# Exploring a nanobody interface with a DUF465 protein

The target is a DUF465 domain-containing protein from Pseudomonadota, possibly one domain of it: MKQLLKALRARHALVANKIDDEQRRPQPDGFRVRSLKKIKLRLKEQIAFLERSETTRTTPATDRFRPFGRQLSTIR

The starting binder is a nanobody: QLQLVESGGGLVQAGGSLRLSCTASGSIKNHGWFRQGPGKEREFVAYIFDKFIFTYYADSVKGRFTISRDNAKNTLYLQMNSLKSEDTAVYYCAAFAKKTNPQFVWGKGTRVTVSS

Modelled complex:
Amino acid sequence: MKQLLKALRARHALVANKIDDEQRRPQPDGFRVRSLKKIKLRLKEQIAFLERSETTRTTPATDRFRPFGRQLSTIR
Amino acid sequence: QLQLVESGGGLVQAGGSLRLSCTASGSIKNHGWFRQGPGKEREFVAYIFDKFIFTYYADSVKGRFTISRDNAKNTLYLQMNSLKSEDTAVYYCAAFAKKTNPQFVWGKGTRVTVSS
Repeated sequence: MKQLLKALRARHALVANKIDDEQRRPQPDGFRVRSLKKIKLRLKEQIAFLERSETTRTTPATDRFRPFGRQLSTIR
Repeated sequence: QLQLVESGGGLVQAGGSLRLSCTASGSIKNHGWFRQGPGKEREFVAYIFDKFIFTYYADSVKGRFTISRDNAKNTLYLQMNSLKSEDTAVYYCAAFAKKTNPQFVWGKGTRVTVSS
């Protein structure tokens, strides 16, 4: 998980820089800015989830990784 | 409810190749492969963000493994080449879903054994 989190954080920073660069142009493309902001938000959501999972995991070897909000073991 | 089913695992000689498949019950954009060796913690292998916008690989598999997707079939692939005994593990497909809450959904895994 650490390598994935590092990769997602690096990409989030790259996208943030691209937004800033576009907004500094004489004629910013609002469509491009909106698209980049959506990507940035989705990256942040995944980063936040992985960070919470890292904080709550001390010995994950005995159970499968569970999502935030805990999925109960119902088969129905 | 999103379900992921892995297949394609098996026994293979070192230096050989194997392709894993993961079929999803619905459309997914952010998904990847993880693995767990005997007595080890689950580790990251490969990930696709936002339908091939970015791909990421663990350092231990770069240049040997390739992640890909068939959009028409909601199927994720992992092509594994130049396999080593260290690649022996249960391989899990995972997807990031936002239906109710942001969460990773996991398959049940497929076993890969690399013999010397």

The site is mostly helical. The starting binder rests aromatic side chains on greasy target residues such as M1, L4, I39, F49 and L50, and makes polar contacts with target Q3, R11, E45 and Q46. Numbering is sequential along each chain and follows no antibody scheme.

All structures and binding effects here are computed estimates that experiments would have to confirm. Each round makes replacements in the current lead, initially the starting binder, and is compared with it.

## Y56K

What does lysine do in place of binder Y56?

Predicted affinity is about the same, so the current lead stays. Tyrosine touches target A7 and R11 and hydrogen-bonds to R11, while lysine keeps only A7. The pose shifts, and binder F54 trades target I39 for A7 and L8, which may compensate.

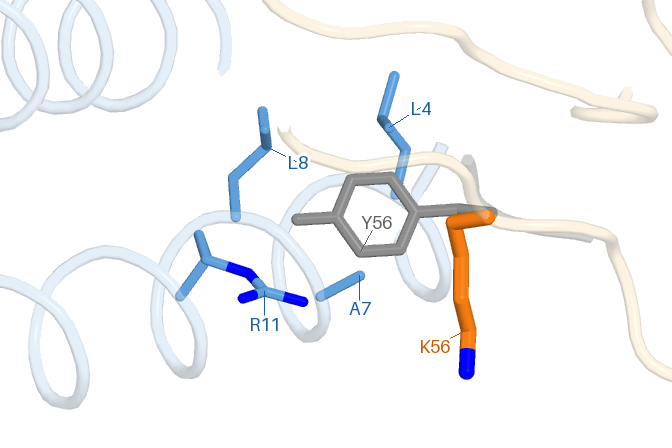
Y56K near target L4, A7, L8 and R11, with the old side chain gray, the new one orange and target residues blue. Each close-up shows one of several predicted models, with close polar atoms joined by dashes; the text follows the consensus of the predictions, so the two can differ.

## F49W and Y56K

What if that lysine comes with tryptophan at binder F49?

Predicted affinity is lower, and the pair is dropped. Binder F49 lies against target R42, L43 and Q46, where a larger ring may not fit. The variant cannot be placed reliably, so its contacts are unknown.

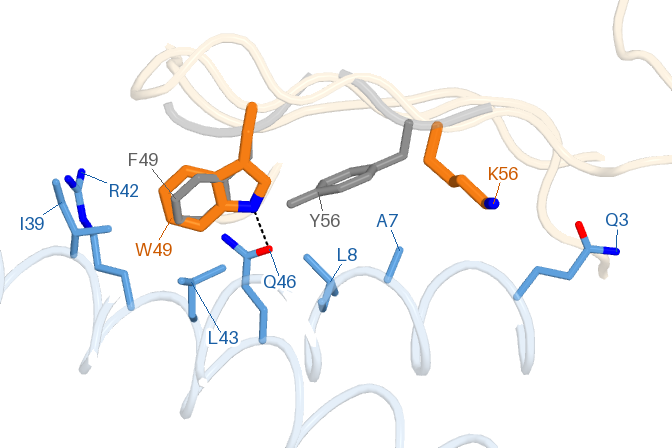
F49W and Y56K near target A7, R42, L43 and Q46.

## F49W and K98S

How does the tryptophan fare with serine at binder K98?

This pair also lowers predicted affinity. Serine cannot reproduce the lysine's salt bridge to target E45, and no dependable pose emerges. Tryptophan is a suspect in both rounds but is never tested alone.

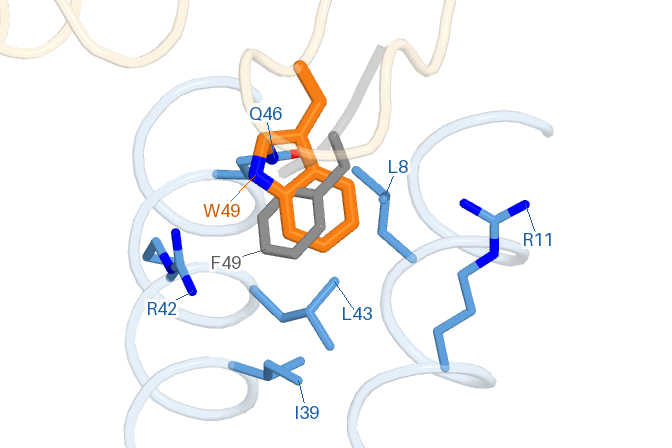
F49W near target R42, L43 and Q46.

## F104L

What happens when binder F104 becomes leucine?

Predicted affinity is higher, and this becomes the current lead. The ring touches target F49 and L50, the smaller leucine only F49. As the pose shifts, binder F96 picks up target L50, binder Y47 reaches target L8, and binder P102 meets target E45. This packing may outweigh the salt bridge that binder K98 loses.

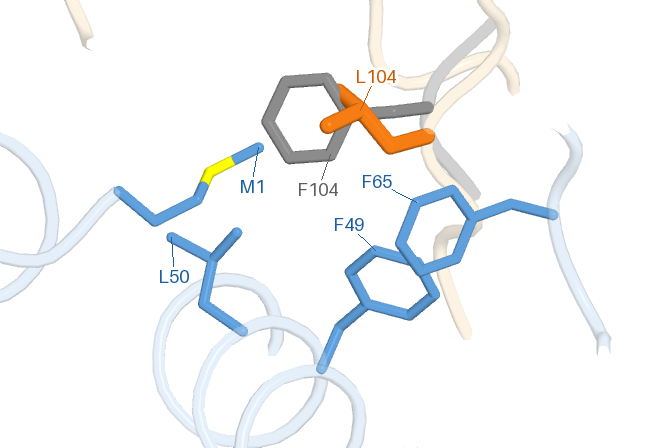
F104L near target M1, F49, L50 and F65.

## D50V and I53S

What follows from valine at binder D50 and serine at I53?

Predicted affinity is far lower. The replacements remove the charge that pairs with target R42 and the greasy side chain against target I39. Either loss could matter, and the new pose is too uncertain to interpret.

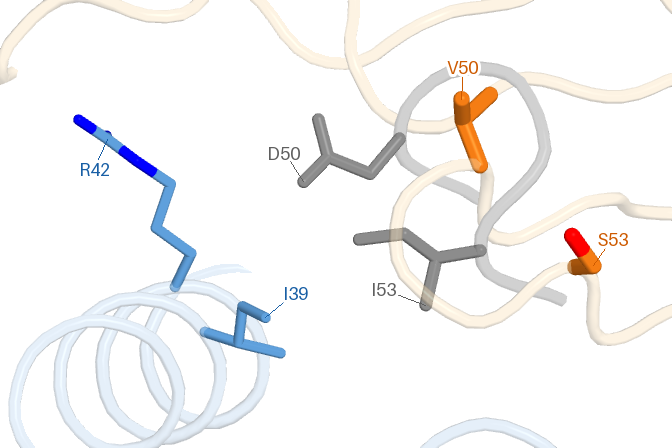
D50V and I53S near target I39 and R42.

## Y47N, D50N and N101I

How about asparagines at binder Y47 and D50, with isoleucine at N101?

The trio has lower predicted affinity and no trustworthy pose. In the current lead, Y47 touches target L4 and L8 and hydrogen-bonds to target Q46, D50 pairs with target R42, and N101 only grazes target E45 and R52. Losing the ring or the charge is a plausible cause.

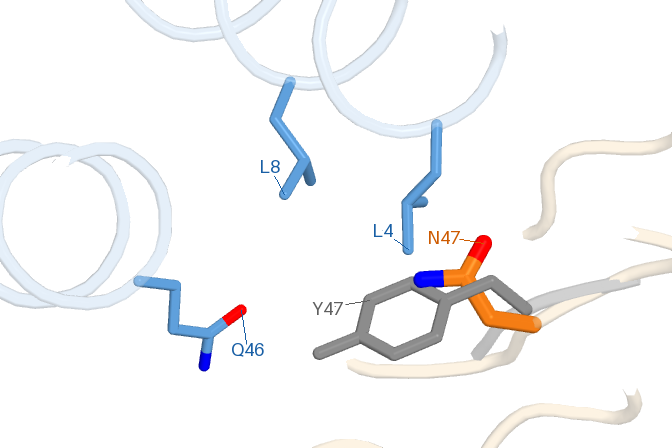
Y47N, laid onto the earlier pose, near target L4, L8 and Q46.

## T100S

Does serine at binder T100 make a difference?

Yes, predicted affinity is lower. Threonine merely brushes target E45, and serine makes no lasting contact. The cost may be indirect, since binder N30 and Y56 lose their respective hydrogen bonds to target Q46 and R11.

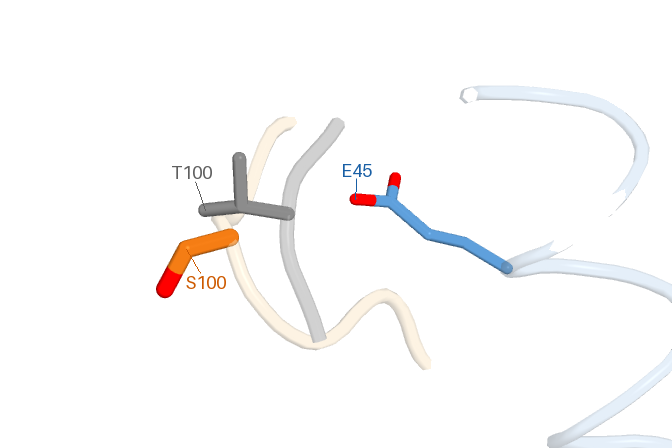
T100S near target E45.

## F54D

What does aspartate do at binder F54?

It lowers predicted affinity. Like the ring, it touches target R11, and it adds a salt bridge. However, the pose shifts: binder Y47 loses its hydrogen bond to target Q46, and binder F49 leaves target R42 and Q46 for L8 and R11. The new bridge apparently does not repay the other changes.

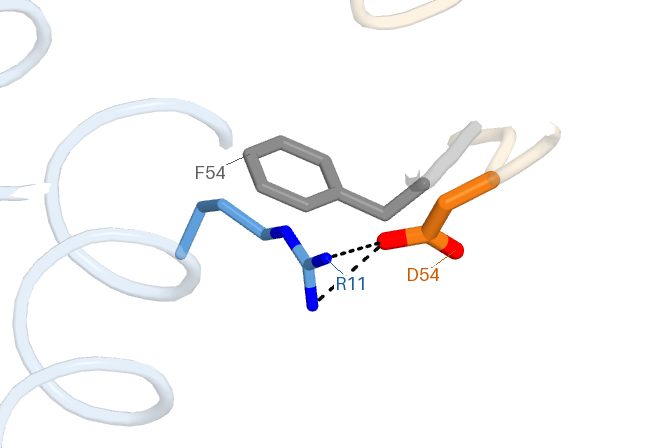
F54D beside target R11, with the old binder laid onto the new pose.

## I28V, K29D and Q103E

What comes of combining binder I28V, K29D and Q103E?

Predicted affinity is higher, and all three enter the current lead. Where K29 has no stable contact, D29 forms a salt bridge with target R42 and a hydrogen bond with target Q46. Position 28 stays off the interface, and 103 keeps touching target F49. Aspartate is the likeliest contributor, though the pose also shifts, bringing binder F49 onto target A7, L8 and R11.

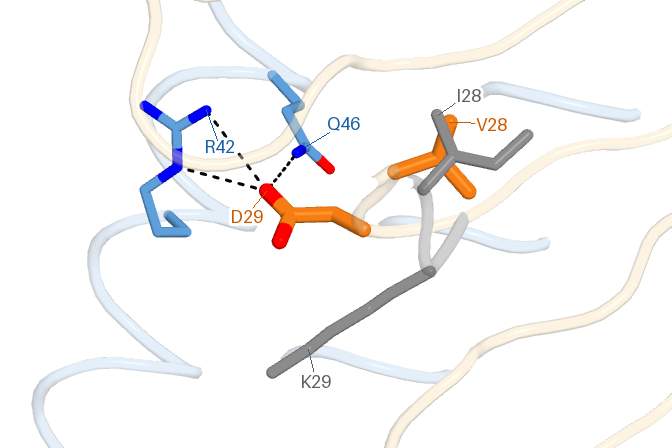
K29D and I28V near target R42 and Q46, with the old binder laid onto the new pose.

## K51I and A97P

How do isoleucine at binder K51 and proline at A97 fare?

Together they give higher predicted affinity, and both are carried forward. Position 51 keeps its backbone hydrogen bond to target R11 and its contact with target I39, a greasy neighbor that may suit isoleucine. Proline gives up alanine's backbone bond to target R42 but may stiffen the loop. Binder F52 also gains target L14. Neither replacement can be credited alone.

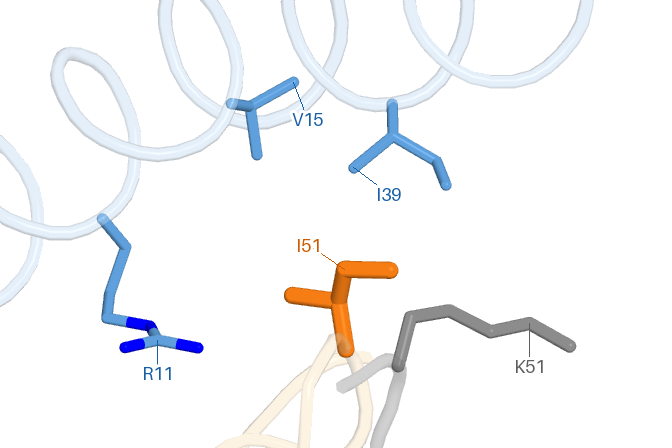
K51I near target R11, V15 and I39.

## L104Y

What if binder L104 becomes tyrosine?

Predicted affinity is far lower. Leucine now nestles against target M1, L4 and F49, whereas tyrosine only skims target M1, L50, S53 and R64 in a different pose. A bulky ring with a polar tip seems ill suited to this greasy patch.

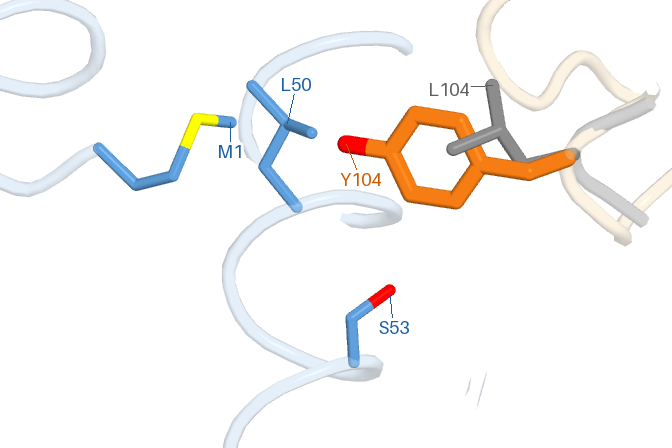
L104Y near target M1, L50 and S53, with the old binder laid onto the new pose.

## P102Q and L104F

What about glutamine at binder P102, with phenylalanine back at 104?

The result is lower predicted affinity. Phenylalanine keeps leucine's partners and adds target L50, but glutamine loses proline's contact with target E45 and hardly reaches target F49. Binder F52 also loses its backbone bond to target R11. Either replacement could be responsible.

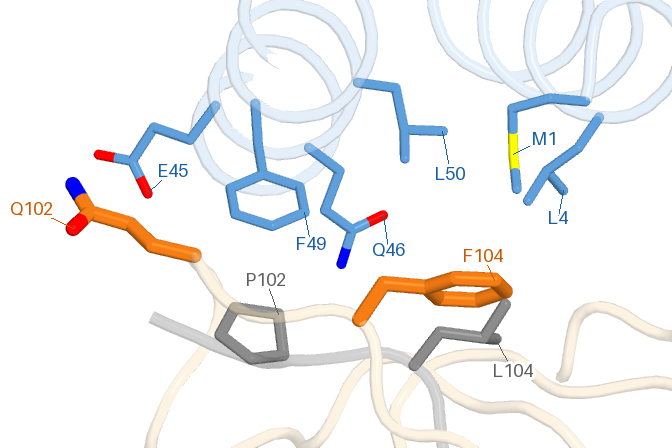
L104F and P102Q near target M1, L4, E45, F49 and L50.

## D29T

How does threonine compare with binder D29?

Predicted affinity is lower. Threonine keeps the hydrogen bond to target Q46 but loses both packing and the salt bridge with target R42. This single replacement suggests that engaging the arginine matters.

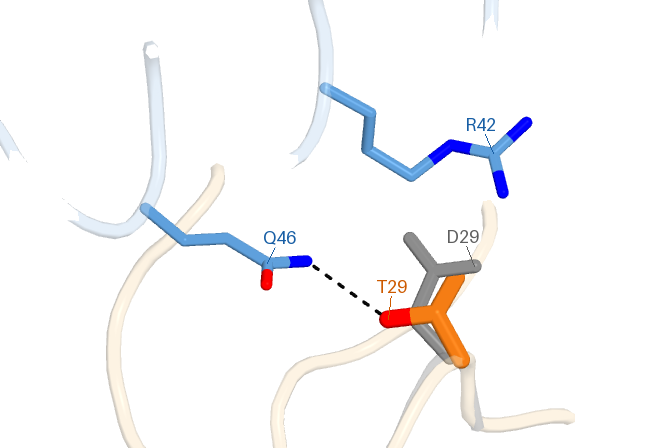
D29T near target R42 and Q46, with the old binder laid onto the new pose.

## D29L, F52E and Y56R

What do binder D29L, F52E and Y56R do together?

They leave predicted affinity far lower. Leucine touches target R42 without aspartate's polar bonds. Glutamate gains a salt bridge to target K18 but loses the ring's contacts with target L14 and L36. Arginine keeps target A7 and loses R11, perhaps through charge repulsion. The individual costs cannot be separated.

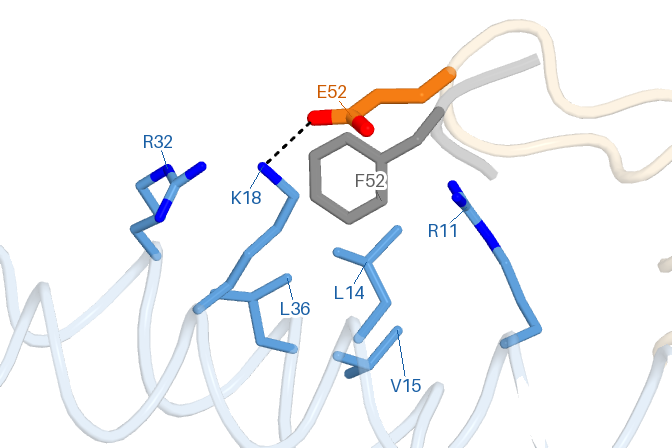
F52E near target R11, L14, K18 and L36.

## N30S, F49D and F96K

How does the binder respond to N30S, F49D and F96K?

Predicted affinity is far lower, and the pose is different. Serine loses the hydrogen bond to target Q46. Aspartate pairs with target R42, abandoning the ring's place on target A7, L8 and R11. Lysine keeps target F49, loses target Q46 and L50, and sits near the like charge of R42. Lost packing and repulsion may both contribute.

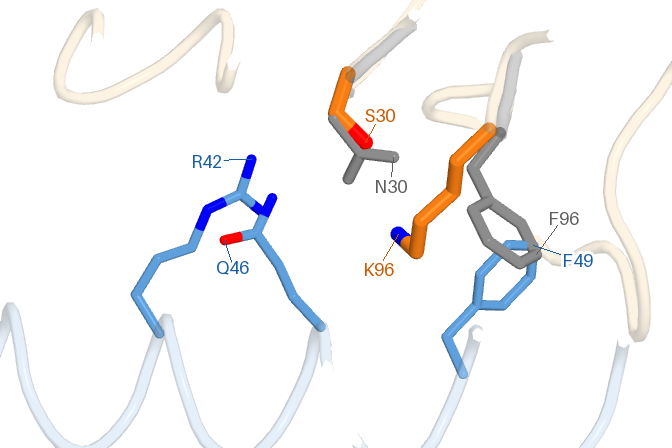
F96K and N30S near target R42, Q46 and F49, with the old binder laid onto the new pose.

## P102M

What does methionine do at binder P102?

It gives far lower predicted affinity. Proline rests on target E45, while methionine only grazes target F49. Binder F52 and Y56 also lose contacts with target R11. Glutamine likewise loses E45, so proline's rigidity may help seat the binder.

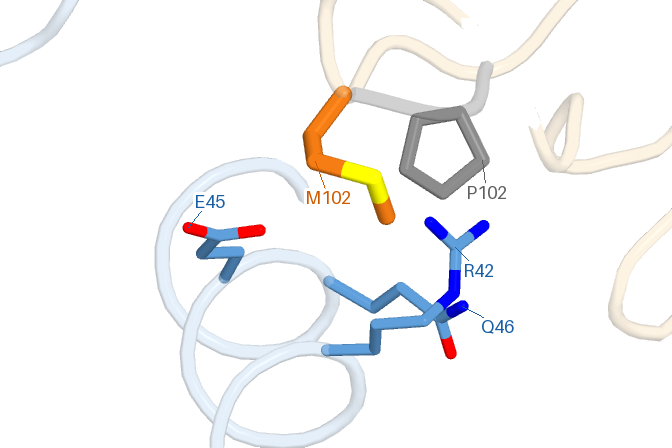
P102M near target R42, E45 and Q46.

## What this target wants

The best design carries I28V, K29D, K51I, A97P, Q103E and F104L. Its predicted affinity is far higher than the starting binder's, and its interface is modelled with moderate confidence.

Its sequence is: QLQLVESGGGLVQAGGSLRLSCTASGSVDNHGWFRQGPGKEREFVAYIFDIFIFTYYADSVKGRFTISRDNAKNTLYLQMNSLKSEDTAVYYCAAFPKKTNPELVWGKGTRVTVSS

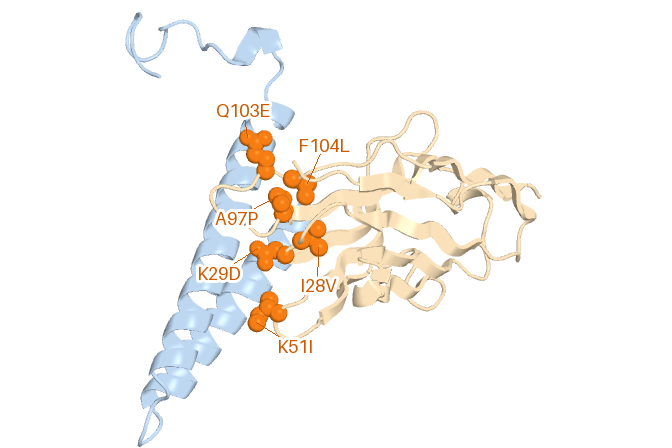
The final complex, with the target pale blue, the binder pale orange and side chains that differ from the start as orange spheres.

The predictions favor a broad aromatic surface. Binder F34, F44 and Y47 cover target L4, binder F49, F54 and Y56 gather at target R11, binder F52 reaches target L14 and L36, and binder F96 meets target F49 and L50. They also favor aspartate at binder 29 facing target R42, proline at 102 and a compact leucine at 104. Binder N30 supplies a hydrogen bond to target Q46, and I51 a greasy contact with target I39.

They disfavor tyrosine at binder 104, serine at 100, flexible side chains at 102, and trading interface rings for acids, even when a salt bridge forms. Tryptophan at binder 49 and removing the charge at 50 also look unfavorable, though both are tested only alongside other replacements.